The binder covers a broad, largely hydrophobic surface of Integration host factor subunit alpha, from Pseudomonadota, spanning helices, strands and a loop near the N-terminus. The target belongs to a protein that bends bacterial DNA.

Target sequence: MSKVENITRQKLYDLVFQELGLSKISCSAFVDTLFDSLIANLKKDKKVKIALFGTFSKKNKKSRVGRNPKTKEEKTISSRNVVTFKASKLLIKKINRFNA

The starting design has 72 residues and four helices: SDEEIARAFREDNSPIIPVFERFGRETGLSPNRVFAAFGSATARLLREILEENPGLSPREAARAWFERALNQ

Predicted complex (target, then binder):
């Protein structure tokens, strides 16, 4: 059965702990610092490439007008920045080989 | 805005998680497997850094990890 499991920050702490065997406090400190650094670099418009995995980047989504289909009222949806991700070819191959 | 990005990254769920969920929906790839691959890639690089520089604090290791990631 294909389901999306709950993906959480705690799960990432656990994965890093399983791989390295460091203390849970050290693993959580590393992960938290990693996310803070990711935010800081994306705010500076730098792309963050993780070898053999993929690239995170910031994308500015333009303002647009949306219409509520129930009320027919138009609303302006403001410009916003979002995080995007582009997977490496190797990651895609690995995922396709181990289909979930 | 930058505040919207910071808010996304400060949620209890990792800011990476919504990106992986969206990526999985758009591509049909398993988001859980993408997330597990991210955790494994992250841990392997951290292990390499600690083997090369034993005794780094978690903050120092994260900075070194990012410098390596940014220079790839």
């Amino acid at each position: 059965m294909s389901k999306v499991e709950n993906i959480t920050r705690q799960k990432l702490y656990d994965l890093v702990f399983q791989e390295l065997g460091l203390s849970k406090i050290s693993c959580s400190a590393f992960v938290d610092t990693l996310f803070d650094s990711l935010i800081a670099n994306l705010k500076k418009d730098k792309k963050v490439k993780i070898a053999l995995f993929g690239t995170f980047s910031k994308k500015n989504k333009k303002s647009r007008v949306g219409r509520n289909p129930k009320t027919k009222e138009e609303k302006t949806i403001s410009s916003r920045n979002v995080v995007t991700f582009k997977a490496s070819k190797l990651l895609i191959k690995k995922i396709n080989r181990f289909n979930a | 805005s930058d505040e919207e990005i910071a808010r996304a990254f400060r949620e209890d769920n990792s800011p990476i998680i919504p990106v992986f969920e969206r990526f999985g929906r758009e591509t049909g790839l398993s988001p859980n497997r993408v997330f597990a691959a991210f955790g494994s890639a992250t841990a392997r690089l951290l292990r390499e850094i600690l083997e090369e520089n034993p005794g780094l604090s978690p903050r120092e290791a994260a900075r070194a990890w990012f410098e390596r990631a940014l220079n790839q």

Every structure and outcome here is a computer prediction, with binding judged by how a model scores the interface and never measured.

## Candidate 1

What does N32E, in the binder's third helix, do to the starting design?

Prediction: The modelled interface improves. N32 rests against target E5, whereas E32 lies against target I7, perhaps because its longer side chain offers more carbon surface. Binder S1 also gains a backbone hydrogen bond to target N81. This candidate becomes the working design, the baseline for comparison until another outperforms it.

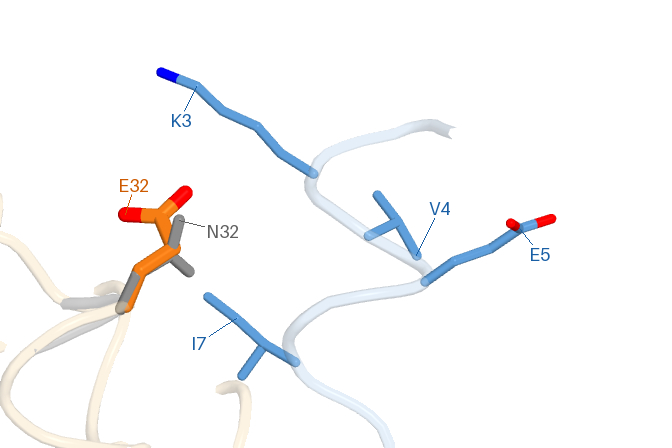
N32E beside target E5 and I7, with the old side chain gray, the new one orange and target residues blue. Each close-up shows one of several predicted models, with close polar atoms joined by dashes; the text goes by what most predictions agree on, which may be fewer bonds.

## Candidate 2

How do D2R near the N-terminus, E4I in the first helix and L29E in a loop fare together?

Prediction: Predicted affinity falls, and no reliable pose emerges. In the working design, D2 forms a salt bridge with target K58 and touches K43, E4 lies against target R80, and L29 meets target I95. Removing two acids from basic surroundings and putting a charge beside an isoleucine could each be costly, but their effects cannot be separated. All three are dropped.

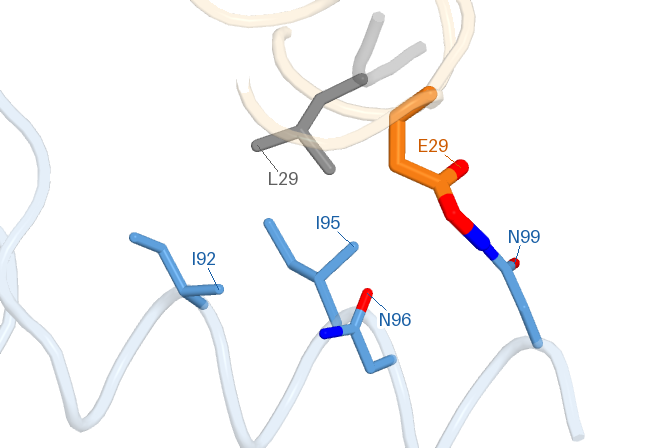
L29E with target I92, I95, N96 and N99.

## Candidate 3

What happens with E32Y, an aromatic replacement in the third helix?

Prediction: It is predicted to be neutral. Y32 touches target E5 as well as I7. Binder R10 gains a salt bridge with target D36, while S1 loses its bond to target N81. Glutamate and tyrosine both reach I7, suggesting that reach matters more here than charge. E32 stays.

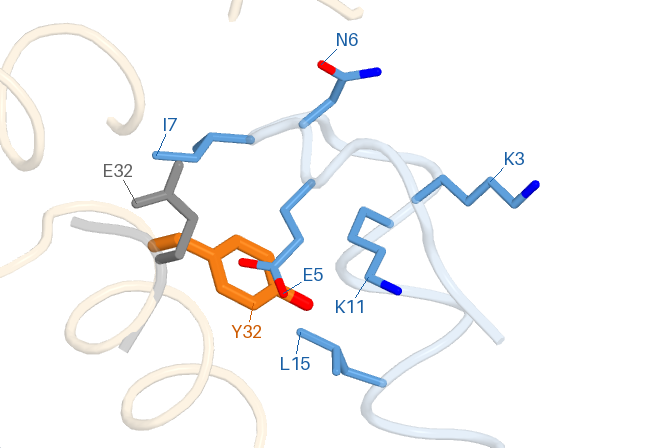
E32Y with target E5, N6 and I7.

## Candidate 4

How does the calculation treat R22V, in the second helix?

Prediction: The replacement is disfavored, and the binder cannot be placed with confidence. R22 donates a hydrogen bond to the backbone of target V83, in a strand. Valine's short, nonpolar side chain cannot supply that bond, which probably explains the loss. R22 is kept.

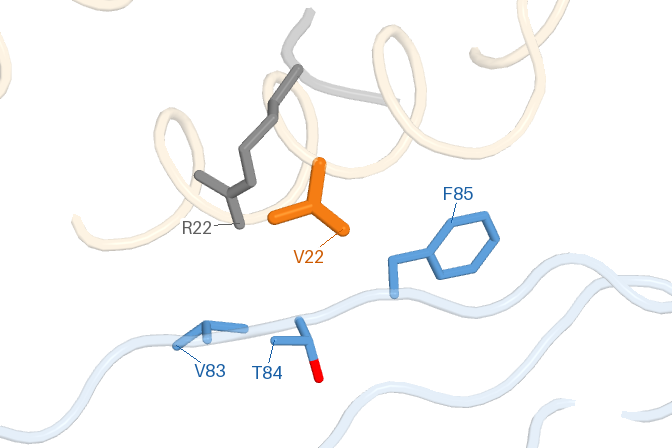
R22V laid onto the earlier design's pose, with target V83, T84 and F85.

## Candidate 5

What follows from combining N13D in a loop, F20Y in the second helix and A69S in the fourth?

Prediction: The modelled interface deteriorates sharply, leaving no dependable pose. N13 and A69 only graze target R9 and K49, respectively, while F20 sits against target F53, F56 and F85. Burying a tyrosine hydroxyl among those rings is a plausible cost, although no candidate tests it alone. None of the three is adopted.

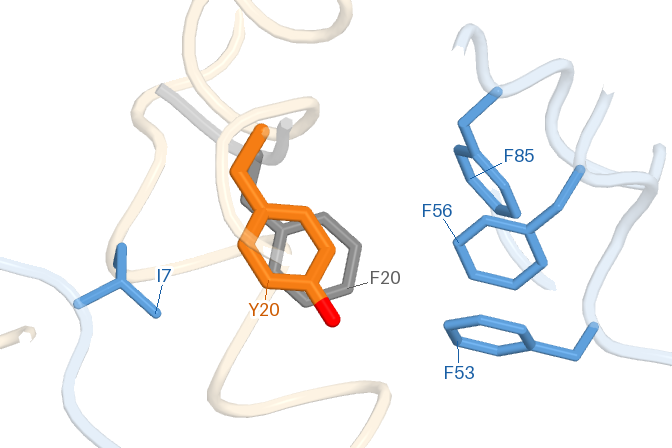
F20Y with target I7, F53, F56 and F85.

## Candidate 6

Where does F66M, in the fourth helix, leave predicted affinity?

Prediction: It rises substantially. M66 keeps the phenylalanine's contacts with target S37, L38, N41 and V48, and gives up L34. Elsewhere, binder S1 now bonds to target N81 backbone to backbone, and binder V34 leaves target I95. Flexible methionine may fit this hollow between helix and strand more easily than a rigid ring, though the contacts alone do not explain so large a gain. M66 joins the working design.

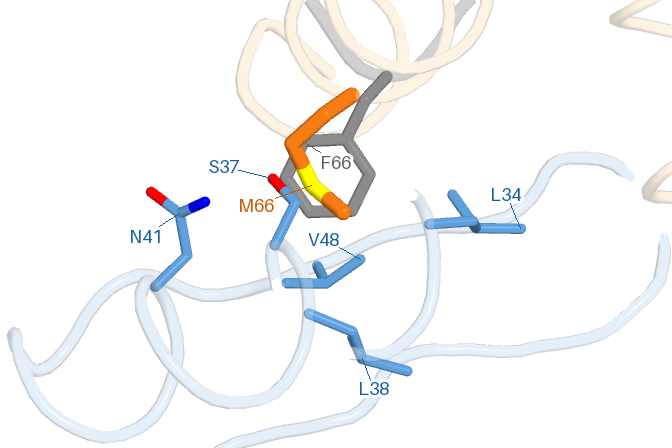
F66M with target L34, S37, L38, N41 and V48.

## Candidate 7

What is the effect of A62P, within the fourth helix?

Prediction: It is predicted to be deleterious. A62 nestles against target F30 and T33, whereas P62 makes no consistent contact. Binder A61 picks up target F30 and V34 regains target I95, but binder I16, L50 and P58 lose target I7, L22 and A29, respectively. Proline lacks the backbone NH that a helix needs and may distort this one. A62 remains.

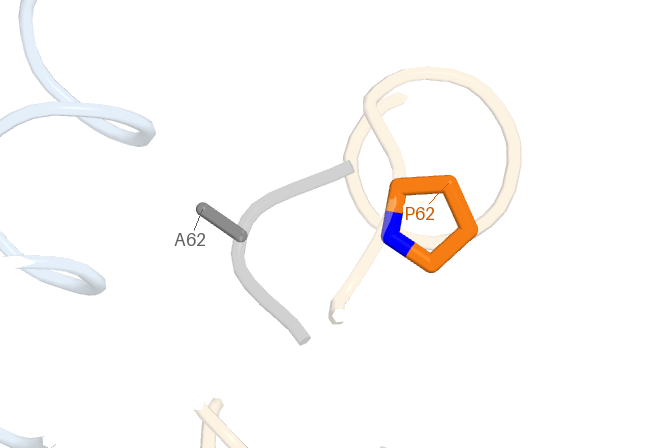
A62P with the old binder laid onto the new pose and no target residue near enough to draw.

## Candidate 8

How does R59K, also in the fourth helix, compare with the working design?

Prediction: Predicted affinity is essentially unchanged. R59 leans on target T33, and K59 only brushes it. The positive charge is preserved, and the contact appears to contribute little. The working design keeps R59.

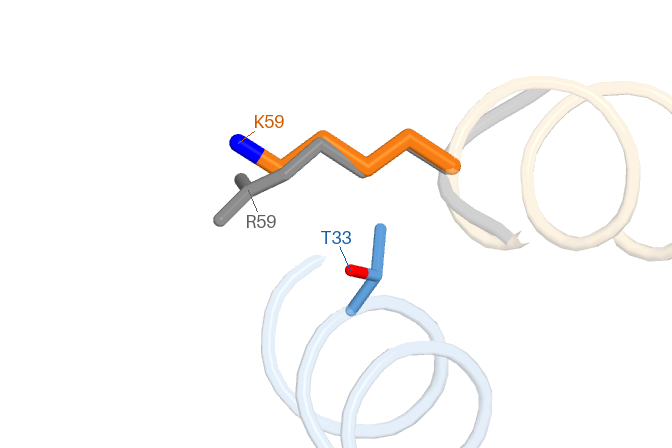
R59K beside target T33.

## Candidate 9

What does the score make of A62K, a lysine in the fourth helix?

Prediction: This candidate is far inferior by the score. The binder adopts a different pose, with K62 against target F85, A87 and I95 in place of alanine's partners, F30 and T33. The original site probably has no room for a long, charged side chain. Together with A62P, this suggests a need for something small and suited to a helix. A62 is retained.

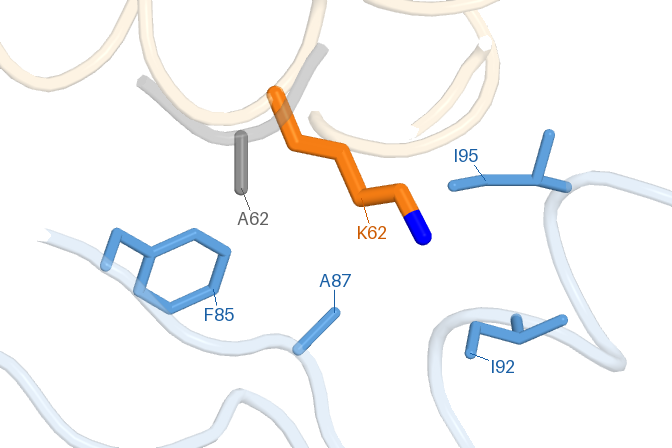
A62K with the old binder laid onto the new pose, showing target F85, A87, I92 and I95.

## Candidate 10

How does the interface respond to F23L, in the second helix?

Prediction: The modelled interface deteriorates. F23 touches both target F56 and F85, but L23 reaches only F85. A new contact between binder R44 and target L52 does not compensate. Leucine is hydrophobic too, yet it seems too small to span the two rings. F23 stays.

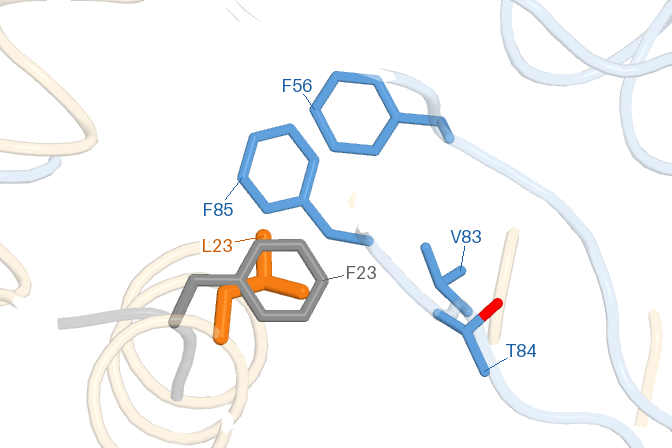
F23L with target F56, V83, T84 and F85.

## Candidate 11

What comes of R10F, in the loop after the first helix?

Prediction: The calculation disfavors it. R10 hardly reaches target R9, and F10 hardly reaches target I39. The larger changes are at the binder's N-terminus, where S1 loses its backbone bond with target N81, D2 leaves target K43 and I5 leaves target K58. The ring may unsettle this segment without finding a pocket of its own. R10 is kept.

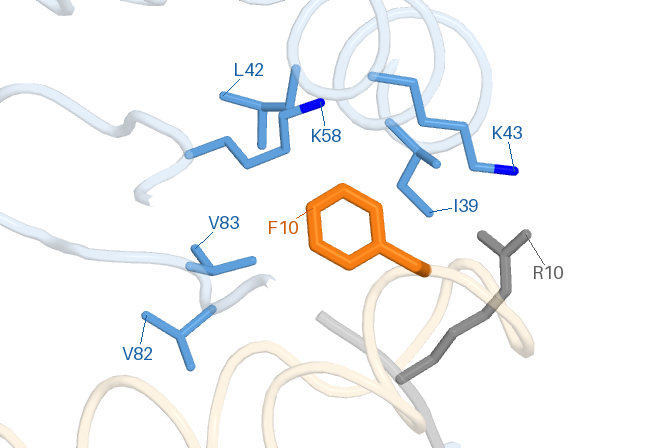
R10F with the old binder laid onto the new pose, showing target I39, L42, K43 and V83.

## Candidate 12

Does I16Q, in the loop before the second helix, make a difference?

Prediction: It is predicted to be neutral. Q16 keeps the isoleucine's contact with target I7 and adds a hydrogen bond to the backbone of target E5. That bond may simply offset the cost of drawing a polar group away from water. I16 remains.

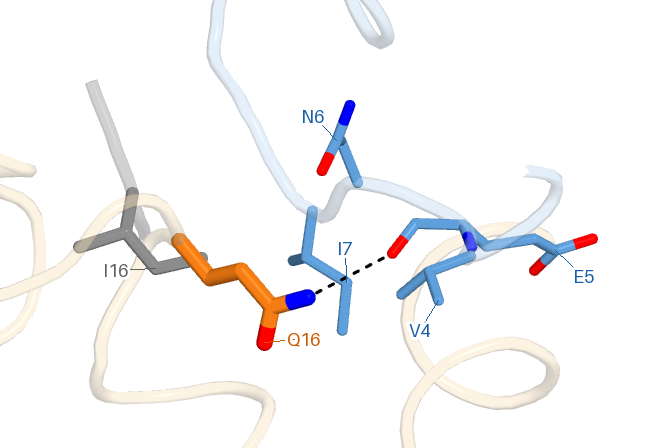
I16Q with target V4, E5, N6 and I7.

## Candidate 13

What does A43I, in the third helix, do to predicted affinity?

Prediction: Predicted affinity rises. A43 touches only target E19, while I43 reaches L15, V16, E19 and L20 along a target helix. The larger, branched side chain likely fills hydrophobic space that alanine leaves empty. I43 is carried forward.

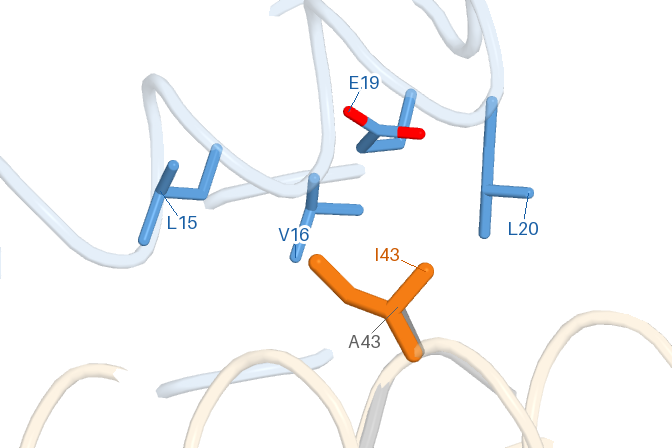
A43I with target L15, V16, E19 and L20.

## Candidate 14

How does P31L, at the start of the third helix, fare?

Prediction: The candidate is inferior by the score. P31 skims target I7, while L31 settles against target V4 and the pose shifts. Binder P15 gains target V83, and I16 gains target L38 and F56. However, D2 loses target K43 and its salt bridge with K58, and E4 loses target R80. Proline may help set the binder's geometry so that those acids reach their partners. P31 is retained.

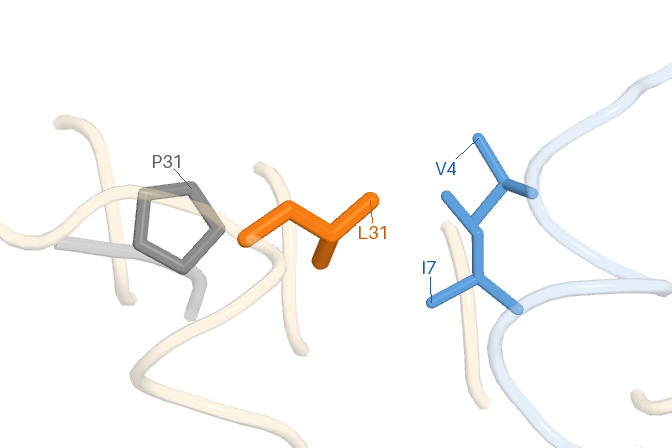
P31L with target V4 and I7.

## Candidate 15

What results from I17L, in the loop before the second helix?

Prediction: The modelled interface holds about level. L17 loses packing against target I7 and R9, but keeps T8, F35 and the backbone-to-backbone hydrogen bond with I7. That bond and a hydrophobic side chain may matter more than the exact branching. I17 stays.

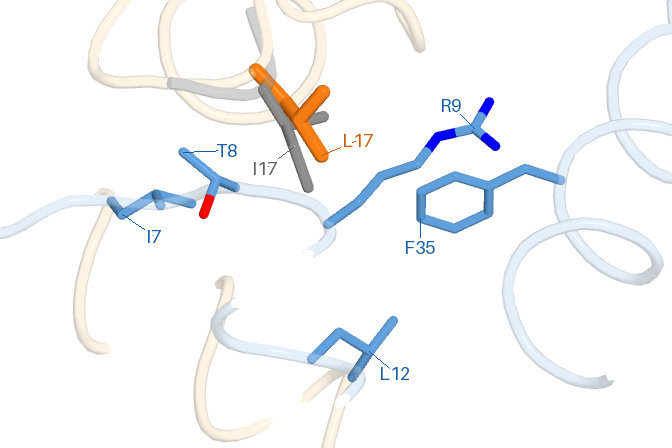
I17L with target I7, T8, R9, L12 and F35.

## Candidate 16

What is the joint effect of A6V in the first helix, E11D in the following loop and V34L in the third helix?

Prediction: The combination is predicted to be beneficial. A6 rests on target I39, whereas V6 only grazes I39 and K43. D11 keeps the glutamate's contact with target T8 and its hydrogen bond to the R9 backbone, but no longer packs against R9. L34, like V34, meets target F53.

Binder P15 gains a backbone-to-backbone bond with target I7, while binder I5, A8 and I16 lose target I39, V83 and V4, respectively. The shorter acid might draw the loop closer, or leucine might cover F53 better, but the contacts single out no cause. All three enter the working design.

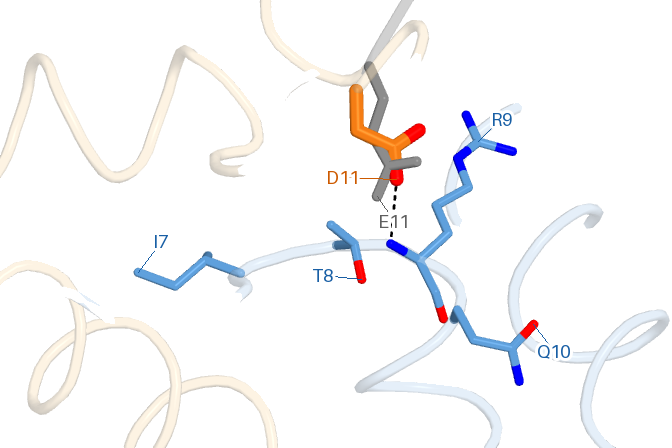
E11D with target I7, T8, R9 and Q10.

## Candidate 17

What happens when V6A restores alanine in the first helix?

Prediction: Predicted affinity barely moves. V6 lightly touches target I39 and K43, and A6 lightly touches I39 alone. This suggests that the preceding gain comes from E11D, V34L or both. The working design keeps V6.

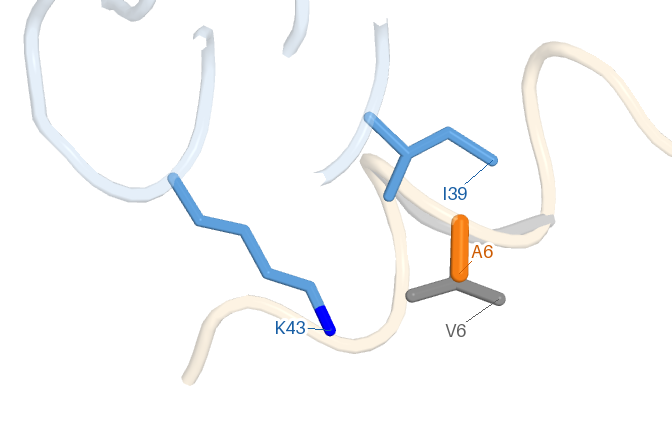
V6A with target I39 and K43.

## What this target wants from a binder

The best design overall is candidate 16, carrying A6V, E11D, N32E, V34L, A43I and F66M. It is far superior to the start by the score, and its interface is modelled with confidence.

Final sequence: SDEEIVRAFRDDNSPIIPVFERFGRETGLSPERLFAAFGSATIRLLREILEENPGLSPREAARAWMERALNQ

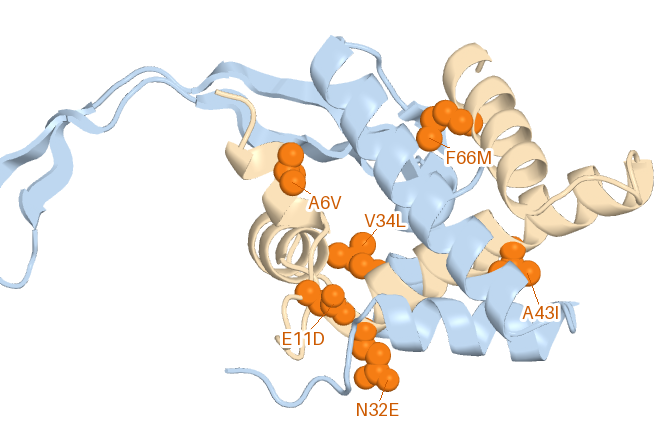
The final complex, with the target pale blue, the binder pale orange and side chains that differ from the start as orange spheres.

The predictions favor a broad hydrophobic interface with side chains sized to each site. Binder F9, F23 and F38 converge on target F56, while binder L46 and W65 cover target F30, although of these only F23 is varied. The calculation prefers an aromatic ring to leucine at binder position 23, isoleucine to alanine at 43, and flexible methionine to phenylalanine at 66. Position 62 does best with small, helix-forming alanine.

Polar contacts appear to secure the edges. The predictions favor keeping binder R22 for its bond to the target V83 backbone, and the best design has acidic D2 and E4 facing target K58 and R80. Its loop residues D11, P15 and I17 form hydrogen bonds with the backbone of the target's N-terminal segment. At binder position 32, glutamate or tyrosine is favored over asparagine, while positions 6, 16, 17 and 59 tolerate the alternatives tried.

The predictions argue against proline or lysine at binder position 62, valine at 22, and leucine at 23 or 31, as well as phenylalanine at 10. Removing the N-terminal acids, placing a charge at 29 and adding a hydroxyl at 20 also call for caution, though each is disfavored only as part of a combination.